The starting design is an antibody Fv modelled against a DUF3107 domain-containing protein from Varibaculum. Every structure here is a prediction, and every change in binding is a computational model's judgement of the interface rather than a measurement.

Target: MNISLGLKGVAKTLELEVAMDADQIKATLQAALDKPEELLSLTNKQGQQVLINPHLIAYCQISETQPQRVGFGIG

Starting design: VH: QVQLVQSGAEMKKPGASVKVSCKASGYTFTSDTIHWVRQAPGQGLEWMGWIFPKSGLTNYAQKFQDWVTMTRDTSINTAYMELRLRSDDTAVYYCARNNLLQHPERFYDWGQGTLVTVSS VL: DIQMTQSPSFLSASVGDRVTITCRASQGISIFLAWYQQKPGKAPKLLIYAANNLHRGVPSRFGGSGSGTEFTLTISSLQPEDFATYYCQQSYDSPITFGPGTKVEIK

A model of the two together, with the target as the first chain:
């Protein structure tokens, strides 16, 4: 799944491709809001760790990761 | 100290249901997921699904989707796994804790296991 | 579903030996791999997460490596308490799946 995190005071969204489905992402955000003094650790599909301050999370947009399907010879 | 204490062994017939309990202590029950994993005698481990106790949100492995129901009672810090039994469901059933704030998923703490025997 | 395989299925070793167990995934799983130890009649115990991170309280003789499709668990000097079955587990994609296990016995 792809997530776009909106952070308070930051104009650009944080873009992550994660090895989680939508239900897991929702549960993770609820847990982070319950423990806002603890860092949220997300690992993207490339294995890179991202640490997020839950106090700064404004919104999260969840979308499916779909490969661009282009036929051969399409520009 | 985190503990997950499961209910005792059960003997059932095919077509009956079993409800296994998992009582948690030593952490904030509502903030972490509980996973259910089973192990048939002499076999490996099979993941069944998880529950998030705060909301009651569940995620089941497709194999179990029509057979398992996971619930919880937050007033007594207890998760439940209920399974409609078939003859090949004899196994030890484990509950296991995962910390949602630390991805990727791994199971830090496990219950002692509950043997469910299905005999025809 | 992502199939996990382990090699060898069984090994016999002496105290002090270096032991290596291999886990393979049917597709790339990045670093989303954990290792568990299980003794008879006991629940599994987490050893390693995210391919190479030692879980708190696990002895330093245990080590993990790999990424993508091939992973190894190494015990640098086998101890009497290390005779157990070892499982790998992927968390890259649902459903979570485990390897079939590697049983380590004393020679």
């Amino acid at each position: 799944m792809n997530i776009s995190l909106g952070l308070k005071g930051v104009a650009k969204t944080l873009e992550l491709e994660v090895a989680m489905d939508a239900d897991q992402i929702k549960a993770t955000l609820q847990a982070a809001l319950d423990k806002p003094e603890e860092l949220l650790s997300l690992t993207n599909k490339q294995g890179q760790q991202v640490l997020i301050n839950p106090h700064l999370i404004a919104y999260c947009q969840i979308s499916e990761t779909q490969p661009q399907r282009v036929g051969f010879g399409i520009g | 100290q985190v503990q997950l204490v499961q209910s005792g062994a059960e003997m059932k017939k095919p077509g009956a249901s079993v409800k296994v309990s998992c009582k948690a202590s030593g952490y904030t029950f509502t903030s972490d997921t509980i996973h259910w994993v089973r192990q048939a005698p002499g076999q490996g481990l099979e993941w069944m699904g998880w529950i998030f106790p705060k909301s009651g949100l569940t995620n089941y492995a497709q194999k179990f989707q029509d057979w398992v129901t996971m619930t919880r009672d937050t007033s007594i810090n207890t998760a439940y796994m209920e399974l409609r039994l078939r003859s090949d469901d004899t196994a030890v059933y484990y509950c296991a804790r995962n910390n949602l704030l630390q991805h990727p998923e791994r199971f830090y703490d496990w219950g002692q296991g509950t043997l469910v025997t299905v005999s025809s | 579903d992502i199939q996990m395989t382990q090699s060898p299925s069984f090994l016999s070793a002496s105290v002090g030996d270096r032991v290596t167990i291999t886990c393979r995934a049917s597709q790339g799983i990045s670093i989303f791999l954990a290792w568990y130890q299980q003794k008879p009649g006991k629940a599994p115990k987490l050893l390693i997460y995210a391919a190479n991170n030692l879980h708190r309280g696990v002895p330093s003789r245990f080590g993990g490596s790999g990424s993508g499709t091939e992973f190894t668990l190494t015990i640098s000097s086998l101890q009497p308490e290390d005779f157990a079955t070892y499982y790998c587990q992927q968390s890259y994609d649902s459903p979570i799946t485990f390897g079939p296990g590697t049983k380590v016995e004393i020679k």

Binder residues carry the prefix H: (heavy chain) or L: (light chain), and target residues have none. Numbering is sequential along each chain and follows no antibody scheme.

CDR-H2 lies along a target helix, with H:W50 and H:F52 packing around A27 and H:K54 forming a salt bridge with D34. In CDR-H1, H:D32 pairs with K35. CDR-H3 reaches from the helix to a strand, where it makes backbone hydrogen bonds with S41 and T43. The light chain covers A19 and the turn around K45. Each variant is made from the best design so far, the parent sequence, and compared with it.

Q: What happens when CDR-H2 takes both H:L57F and H:N59D?

A: Predicted affinity is far lower, and the parent sequence stays. H:L57 packed against D23 and H:N59 hydrogen-bonded to D21, but the variant cannot be placed reliably, so its contacts are unknown. An aspartate facing acidic residues may be repelled, though the bulkier phenylalanine could also be responsible.

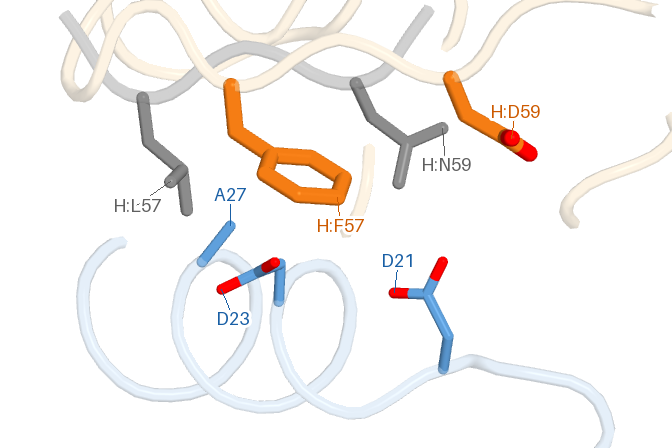
H:N59D and H:L57F near target D21, D23 and A27, with old side chains gray, new ones orange and target residues blue. In every panel, a dashed line is a polar contact in that particular model; only those that persist from model to model count as bonds in the text.

Q: How does L:Y92W, in CDR-L3, fare?

A: Predicted binding is greatly reduced, and the mutation is dropped. The tyrosine lay against K45, whose long side chain suits an aromatic face. Tryptophan is aromatic too and may simply be too large here, but the modelled complex is too uncertain to show why it fares so badly.

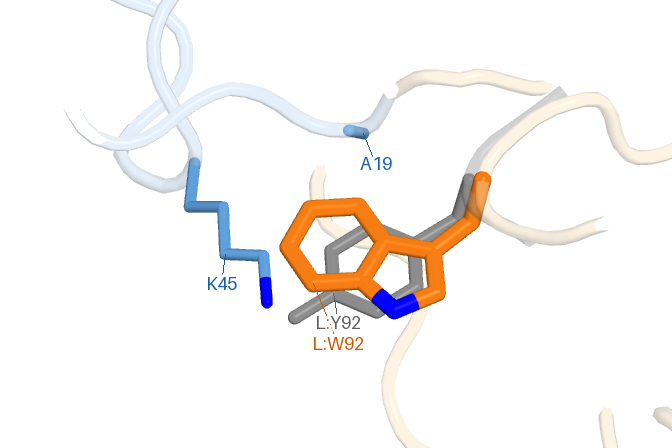
L:Y92W with target A19 and K45.

Q: What does H:N59R do in CDR-H2?

A: Predicted affinity is higher, and this variant becomes the parent sequence. Where asparagine offered a hydrogen bond to D21, arginine forms salt bridges with both D21 and D23. A long, positive side chain appears to suit this acidic patch at the start of the helix, which also fits the earlier result with aspartate.

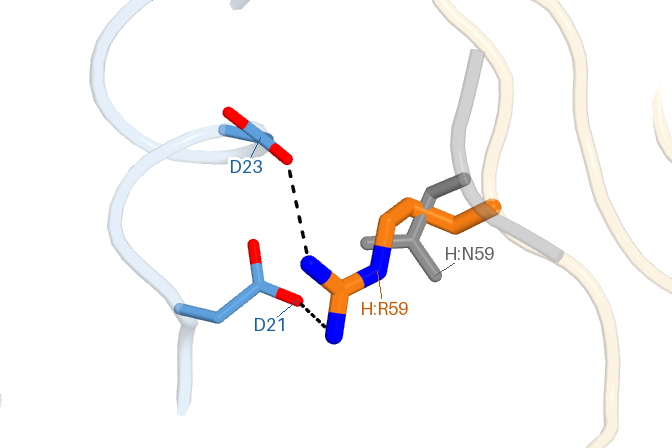
H:N59R with target D21 and D23.

Q: What comes of pairing H:W50Y in CDR-H2 with L:S91R in CDR-L3?

A: Predicted binding is reduced, so neither is kept. Tryptophan packed against D23 and Q24, whereas the smaller tyrosine only grazes Q24. The arginine hydrogen-bonds to the backbone of A19, which serine hardly reached, and H:P104 gains packing on T43. However, H:H103 loses its packing on A19 and L:S30 its bond to the G47 backbone. Either the thinner cover on the helix or these neighbouring shifts could account for the loss.

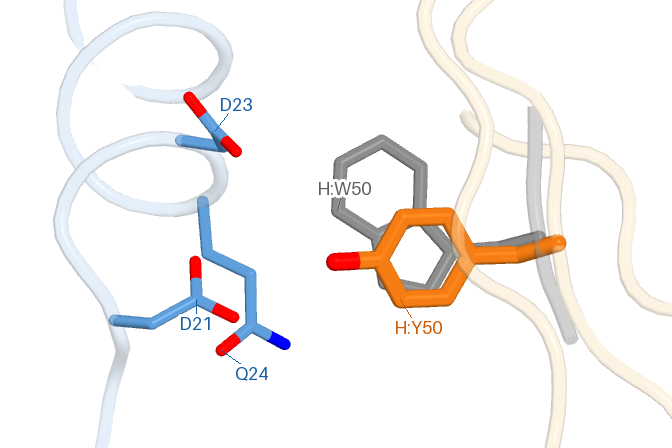
H:W50Y with target D21, D23 and Q24.

Q: How does CDR-H3 respond to H:H103S, H:E105L and H:R106H together?

A: Predicted binding is improved, and all three are carried forward. Serine gives up histidine's contacts with A19 and M20, but keeps the packing on L42 and the main-chain bonds to S41 and T43. It adds a hydrogen bond to the T43 backbone, and H:P104 now rests on T43. H:L105 only brushes Q24, where glutamate made a hydrogen bond, and position 106 has no lasting contact before or after. A small residue may let the loop settle against the strand, but the gain belongs to the set.

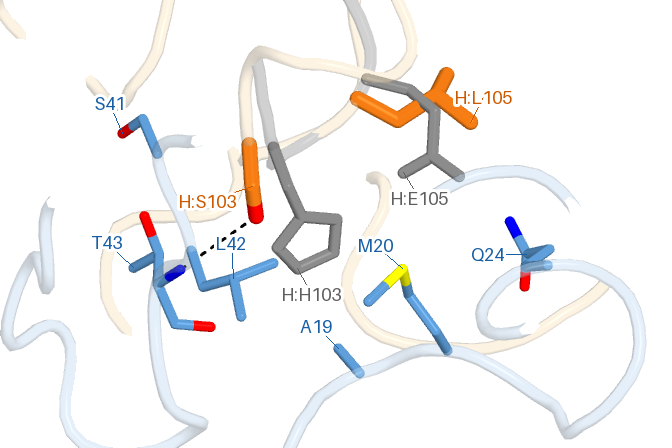
H:H103S and H:E105L with target A19, M20, Q24, S41, L42 and T43.

Q: What is the effect of H:L57N in CDR-H2?

A: Predicted binding is essentially unchanged, and the parent sequence keeps its leucine. That leucine packs against D23, while the similarly sized asparagine makes only a glancing contact. This packing therefore seems to contribute little.

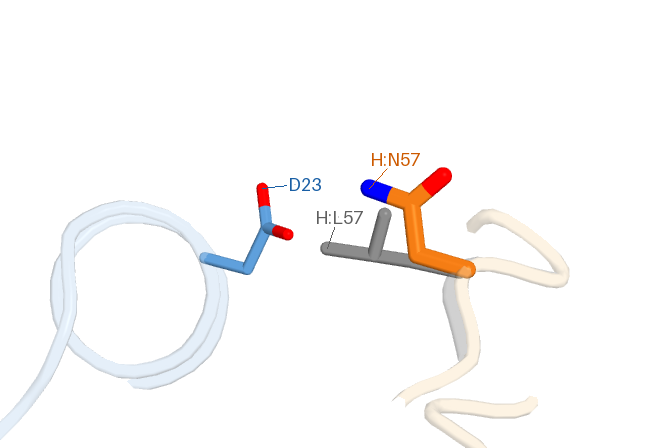
H:L57N with target D23.

Q: What if H:S103H restores the CDR-H3 histidine while CDR-L1 takes L:F32W?

A: Predicted affinity is much lower, and both are discarded. Histidine keeps the strand bonds and reaches V18, A19 and M20. Tryptophan covers the same residues as phenylalanine, A19 and T43 through K45, and L:I31 picks up K45. Yet H:R59 loses its salt bridge with D21, and L:S30 its bonds to the backbone of K45 and G47. Two larger side chains near A19 may push their neighbours out of position.

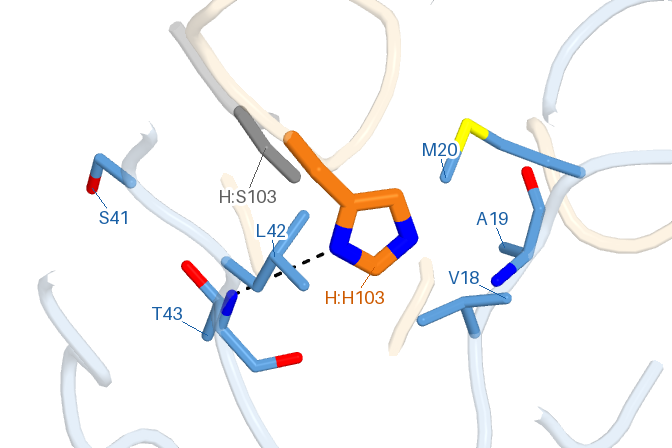
H:S103H with target V18, A19, M20, S41, L42 and T43.

Q: What follows from H:F52T and H:L57Y in CDR-H2, with H:Q102Y in CDR-H3?

A: The variant has lower predicted affinity and is set aside. H:Y57 adds a hydrogen bond to the packing on D23, and H:Y102 packs on S41, which glutamine scarcely met. Threonine, however, only skims A27, where phenylalanine covered A27 and Q30. The salt bridge from H:D32 to K35 also goes, as does a bond from H:S103 to the T43 backbone. These losses plausibly outweigh the additions.

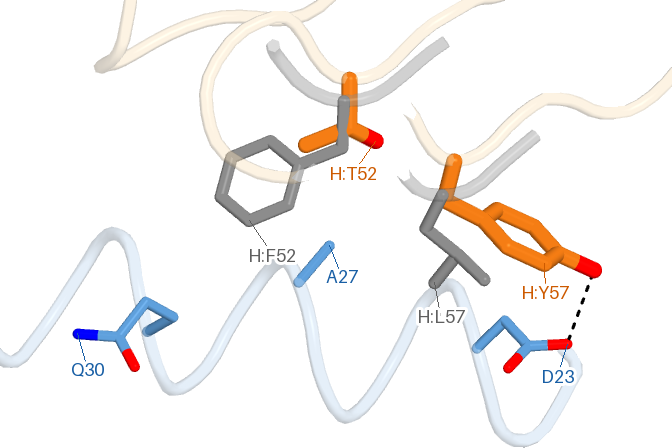
H:F52T and H:L57Y with target D23, A27 and Q30.

Q: How do H:S31E in CDR-H1, H:F52Y in CDR-H2 and L:F32T in CDR-L1 work together?

A: Predicted binding falls sharply, leaving the parent sequence in place. Glutamate adds a salt bridge to K35, which serine merely packed against, but H:D32 loses its own, so one pairing replaces another. H:Y52 retains the contacts with A27 and Q30. Threonine gives up the whole patch that L:F32 covered, although L:Y92 now reaches A19. That missing ring is a likely cause, but it is not isolated here.

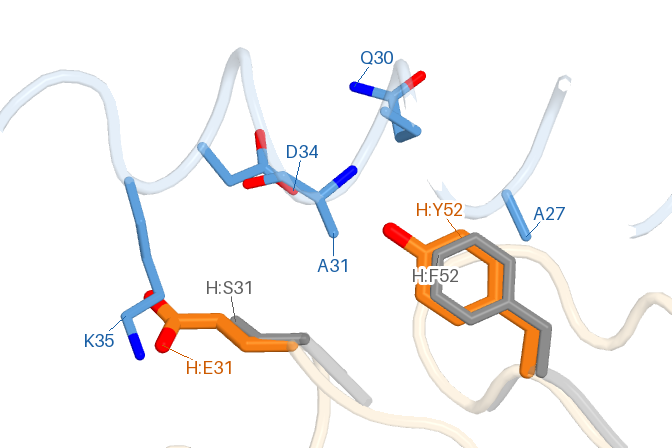
H:F52Y and H:S31E with target A27, Q30, A31, D34 and K35.

Q: What about H:L57F in CDR-H2, with H:L100I and H:S103T in CDR-H3?

A: Predicted affinity drops steeply, and none is retained. H:F57 loses leucine's contact with D23. H:I100 stays on A27 and T28 but no longer reaches A31. H:T103 keeps the strand bonds and adds one to the S41 backbone, yet leaves L42, while H:L101 gains L40. Isoleucine and threonine both branch next to the main chain, which may fit poorly in a loop lying so close to the target.

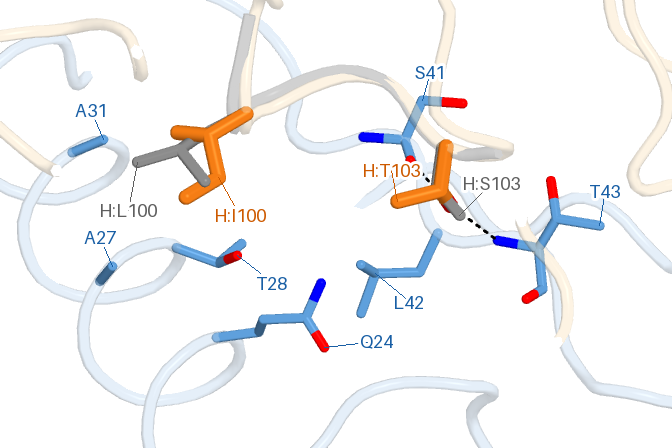
H:S103T and H:L100I with target Q24, A27, T28, A31, S41, L42 and T43.

Q: And H:L57F combined with H:S31V in CDR-H1 and H:L100F in CDR-H3?

A: Predicted binding is strongly reduced, so the parent sequence stands. Valine packs on D34 as well as K35, and H:F57 is only just in reach of D23. H:F100 keeps A27 and T28 but trades A31 for Q24. Both replacements for H:L100 lose A31, suggesting that leucine's shape matters. Both also come with H:L57F, however, and every variant carrying that mutation has fared very poorly.

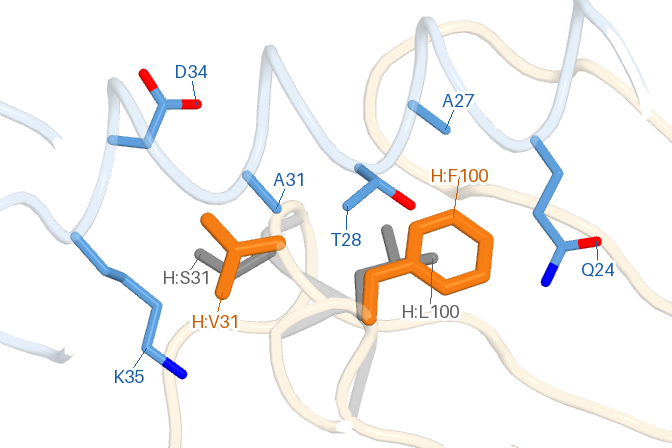
H:L100F and H:S31V with target Q24, A27, T28, A31, D34 and K35.

Q: What does H:L101Y do by itself in CDR-H3?

A: Predicted affinity is lower, and the leucine stays. Tyrosine keeps the packing on A31, A32, K35 and E38 and the backbone bond to S41. It also reaches L39 and L40 and hydrogen-bonds to the backbone of A31, A32 and K35. Meanwhile, the salt bridge between H:D32 and K35 disappears. The larger, more polar side chain may disturb this pocket at the end of the helix, so a wider footprint need not mean a better fit.

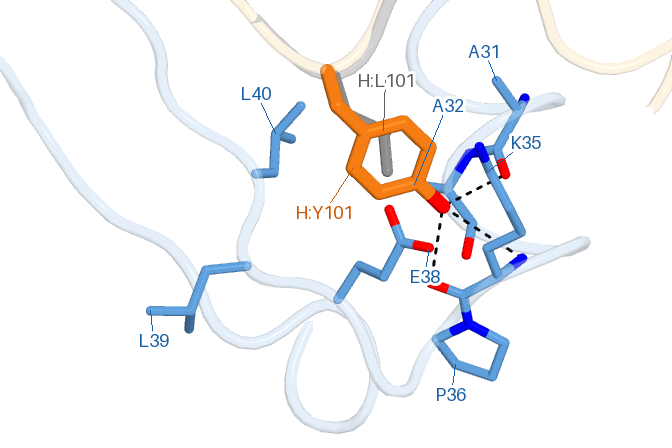
H:L101Y with target A31, A32, K35, P36, E38, L39 and L40.

Q: What results from H:F52D in CDR-H2 plus H:S103D in CDR-H3?

A: Predicted binding is far weaker, and both are left behind. H:D52 keeps A27 but loses Q30, while H:D103 makes the same contacts as serine. So small a change in contacts does not explain the drop. One possibility is the cost of burying negative charges with no positive partner.

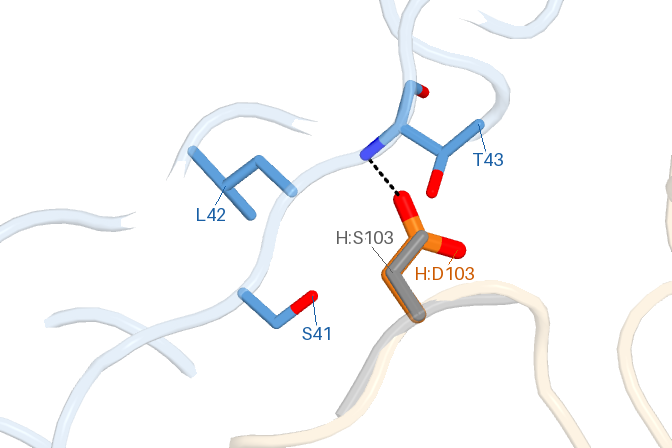
H:S103D with target S41, L42 and T43.

Q: How do H:S55T in CDR-H2 and H:Y108L in CDR-H3 affect the design?

A: Predicted affinity is higher, making this the new parent sequence. Neither position holds a steady contact with the target, before or after. Elsewhere, H:N99 gains hydrogen bonds to K35 and E38, and H:L101 packs on L40. H:S103 loses its packing on L42 and the bonds from its own backbone to S41 and T43. The effect seems indirect, perhaps a reseating of CDR-H3, and cannot be assigned to either mutation.

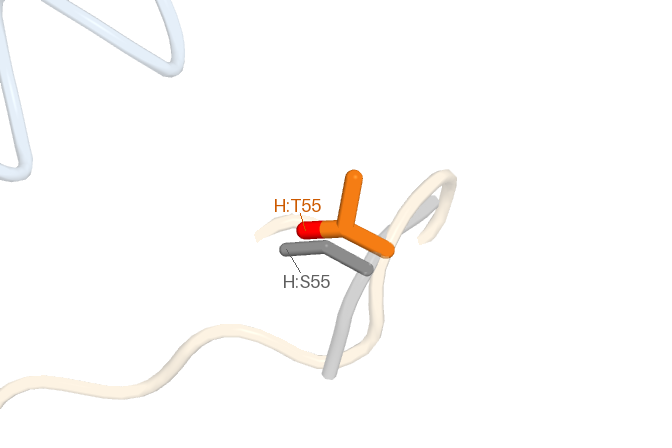
H:S55T, with no target residue near enough to be drawn.

Q: What does L:F32E do in CDR-L1?

A: Predicted binding is reduced, and phenylalanine is kept. Its ring packed on A19, T43 and N44, whereas glutamate makes only slight contact with A19. L:Y92 gains A19, apparently without making up the difference. With nothing else mutated, this suggests that the patch prefers a nonpolar surface to a charge.

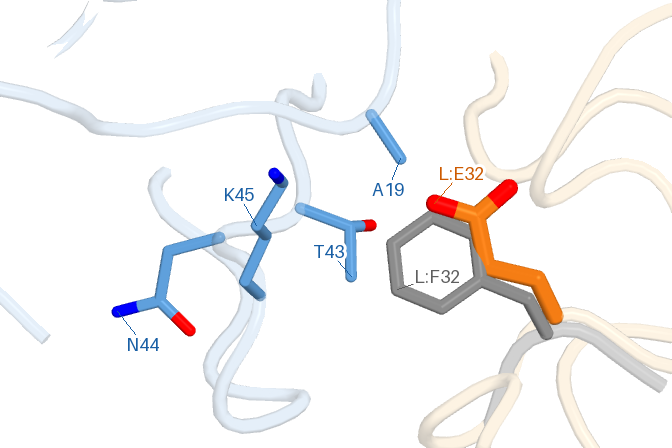
L:F32E with target A19, T43, N44 and K45.

The best design overall carries H:S55T, H:N59R, H:H103S, H:E105L, H:R106H and H:Y108L. Its predicted affinity is far higher than that of the starting design, and its interface is modelled with confidence.

Final design: VH: QVQLVQSGAEMKKPGASVKVSCKASGYTFTSDTIHWVRQAPGQGLEWMGWIFPKTGLTRYAQKFQDWVTMTRDTSINTAYMELRLRSDDTAVYYCARNNLLQSPLHFLDWGQGTLVTVSS VL: DIQMTQSPSFLSASVGDRVTITCRASQGISIFLAWYQQKPGKAPKLLIYAANNLHRGVPSRFGGSGSGTEFTLTISSLQPEDFATYYCQQSYDSPITFGPGTKVEIK

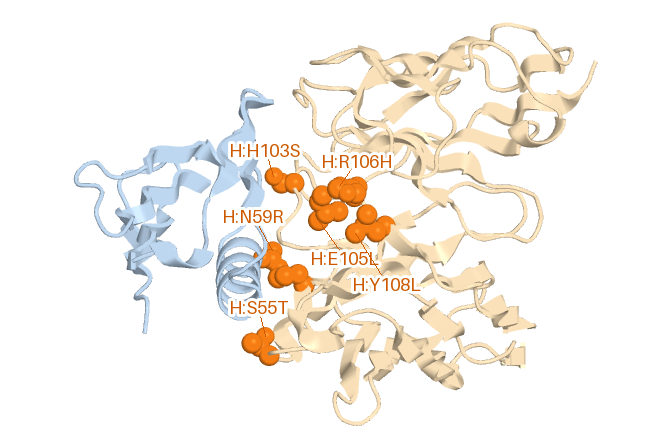
The whole final complex, with the target pale blue, the binder pale orange and side chains that differ from the start as orange spheres.

For this target, the predictions favor opposite charges around the helix: H:R59 for D21 and D23, H:K54 for D34, and H:D32 for K35. Between them, they favor broad rings at H:W50 and H:F52 and leucines at H:L100 and H:L101. Along the strand, they lean toward the small, uncharged H:S103, which hydrogen-bonds with S41 and T43. On the light chain, they favor L:F32 over A19, T43 and N44, and L:Y92 against K45. The clearest support, from single mutations, is for H:R59, H:L101, L:F32 and L:Y92, while the other preferences rest on combined mutations or on contacts alone.

The predictions argue against H:L101Y, L:Y92W and L:F32E. Less directly, they disfavor aspartate at heavy positions 52, 59 and 103, rings at heavy position 57, and smaller replacements for the aromatic residues. They also suggest caution with any mutation that gains contacts at the price of an existing salt bridge.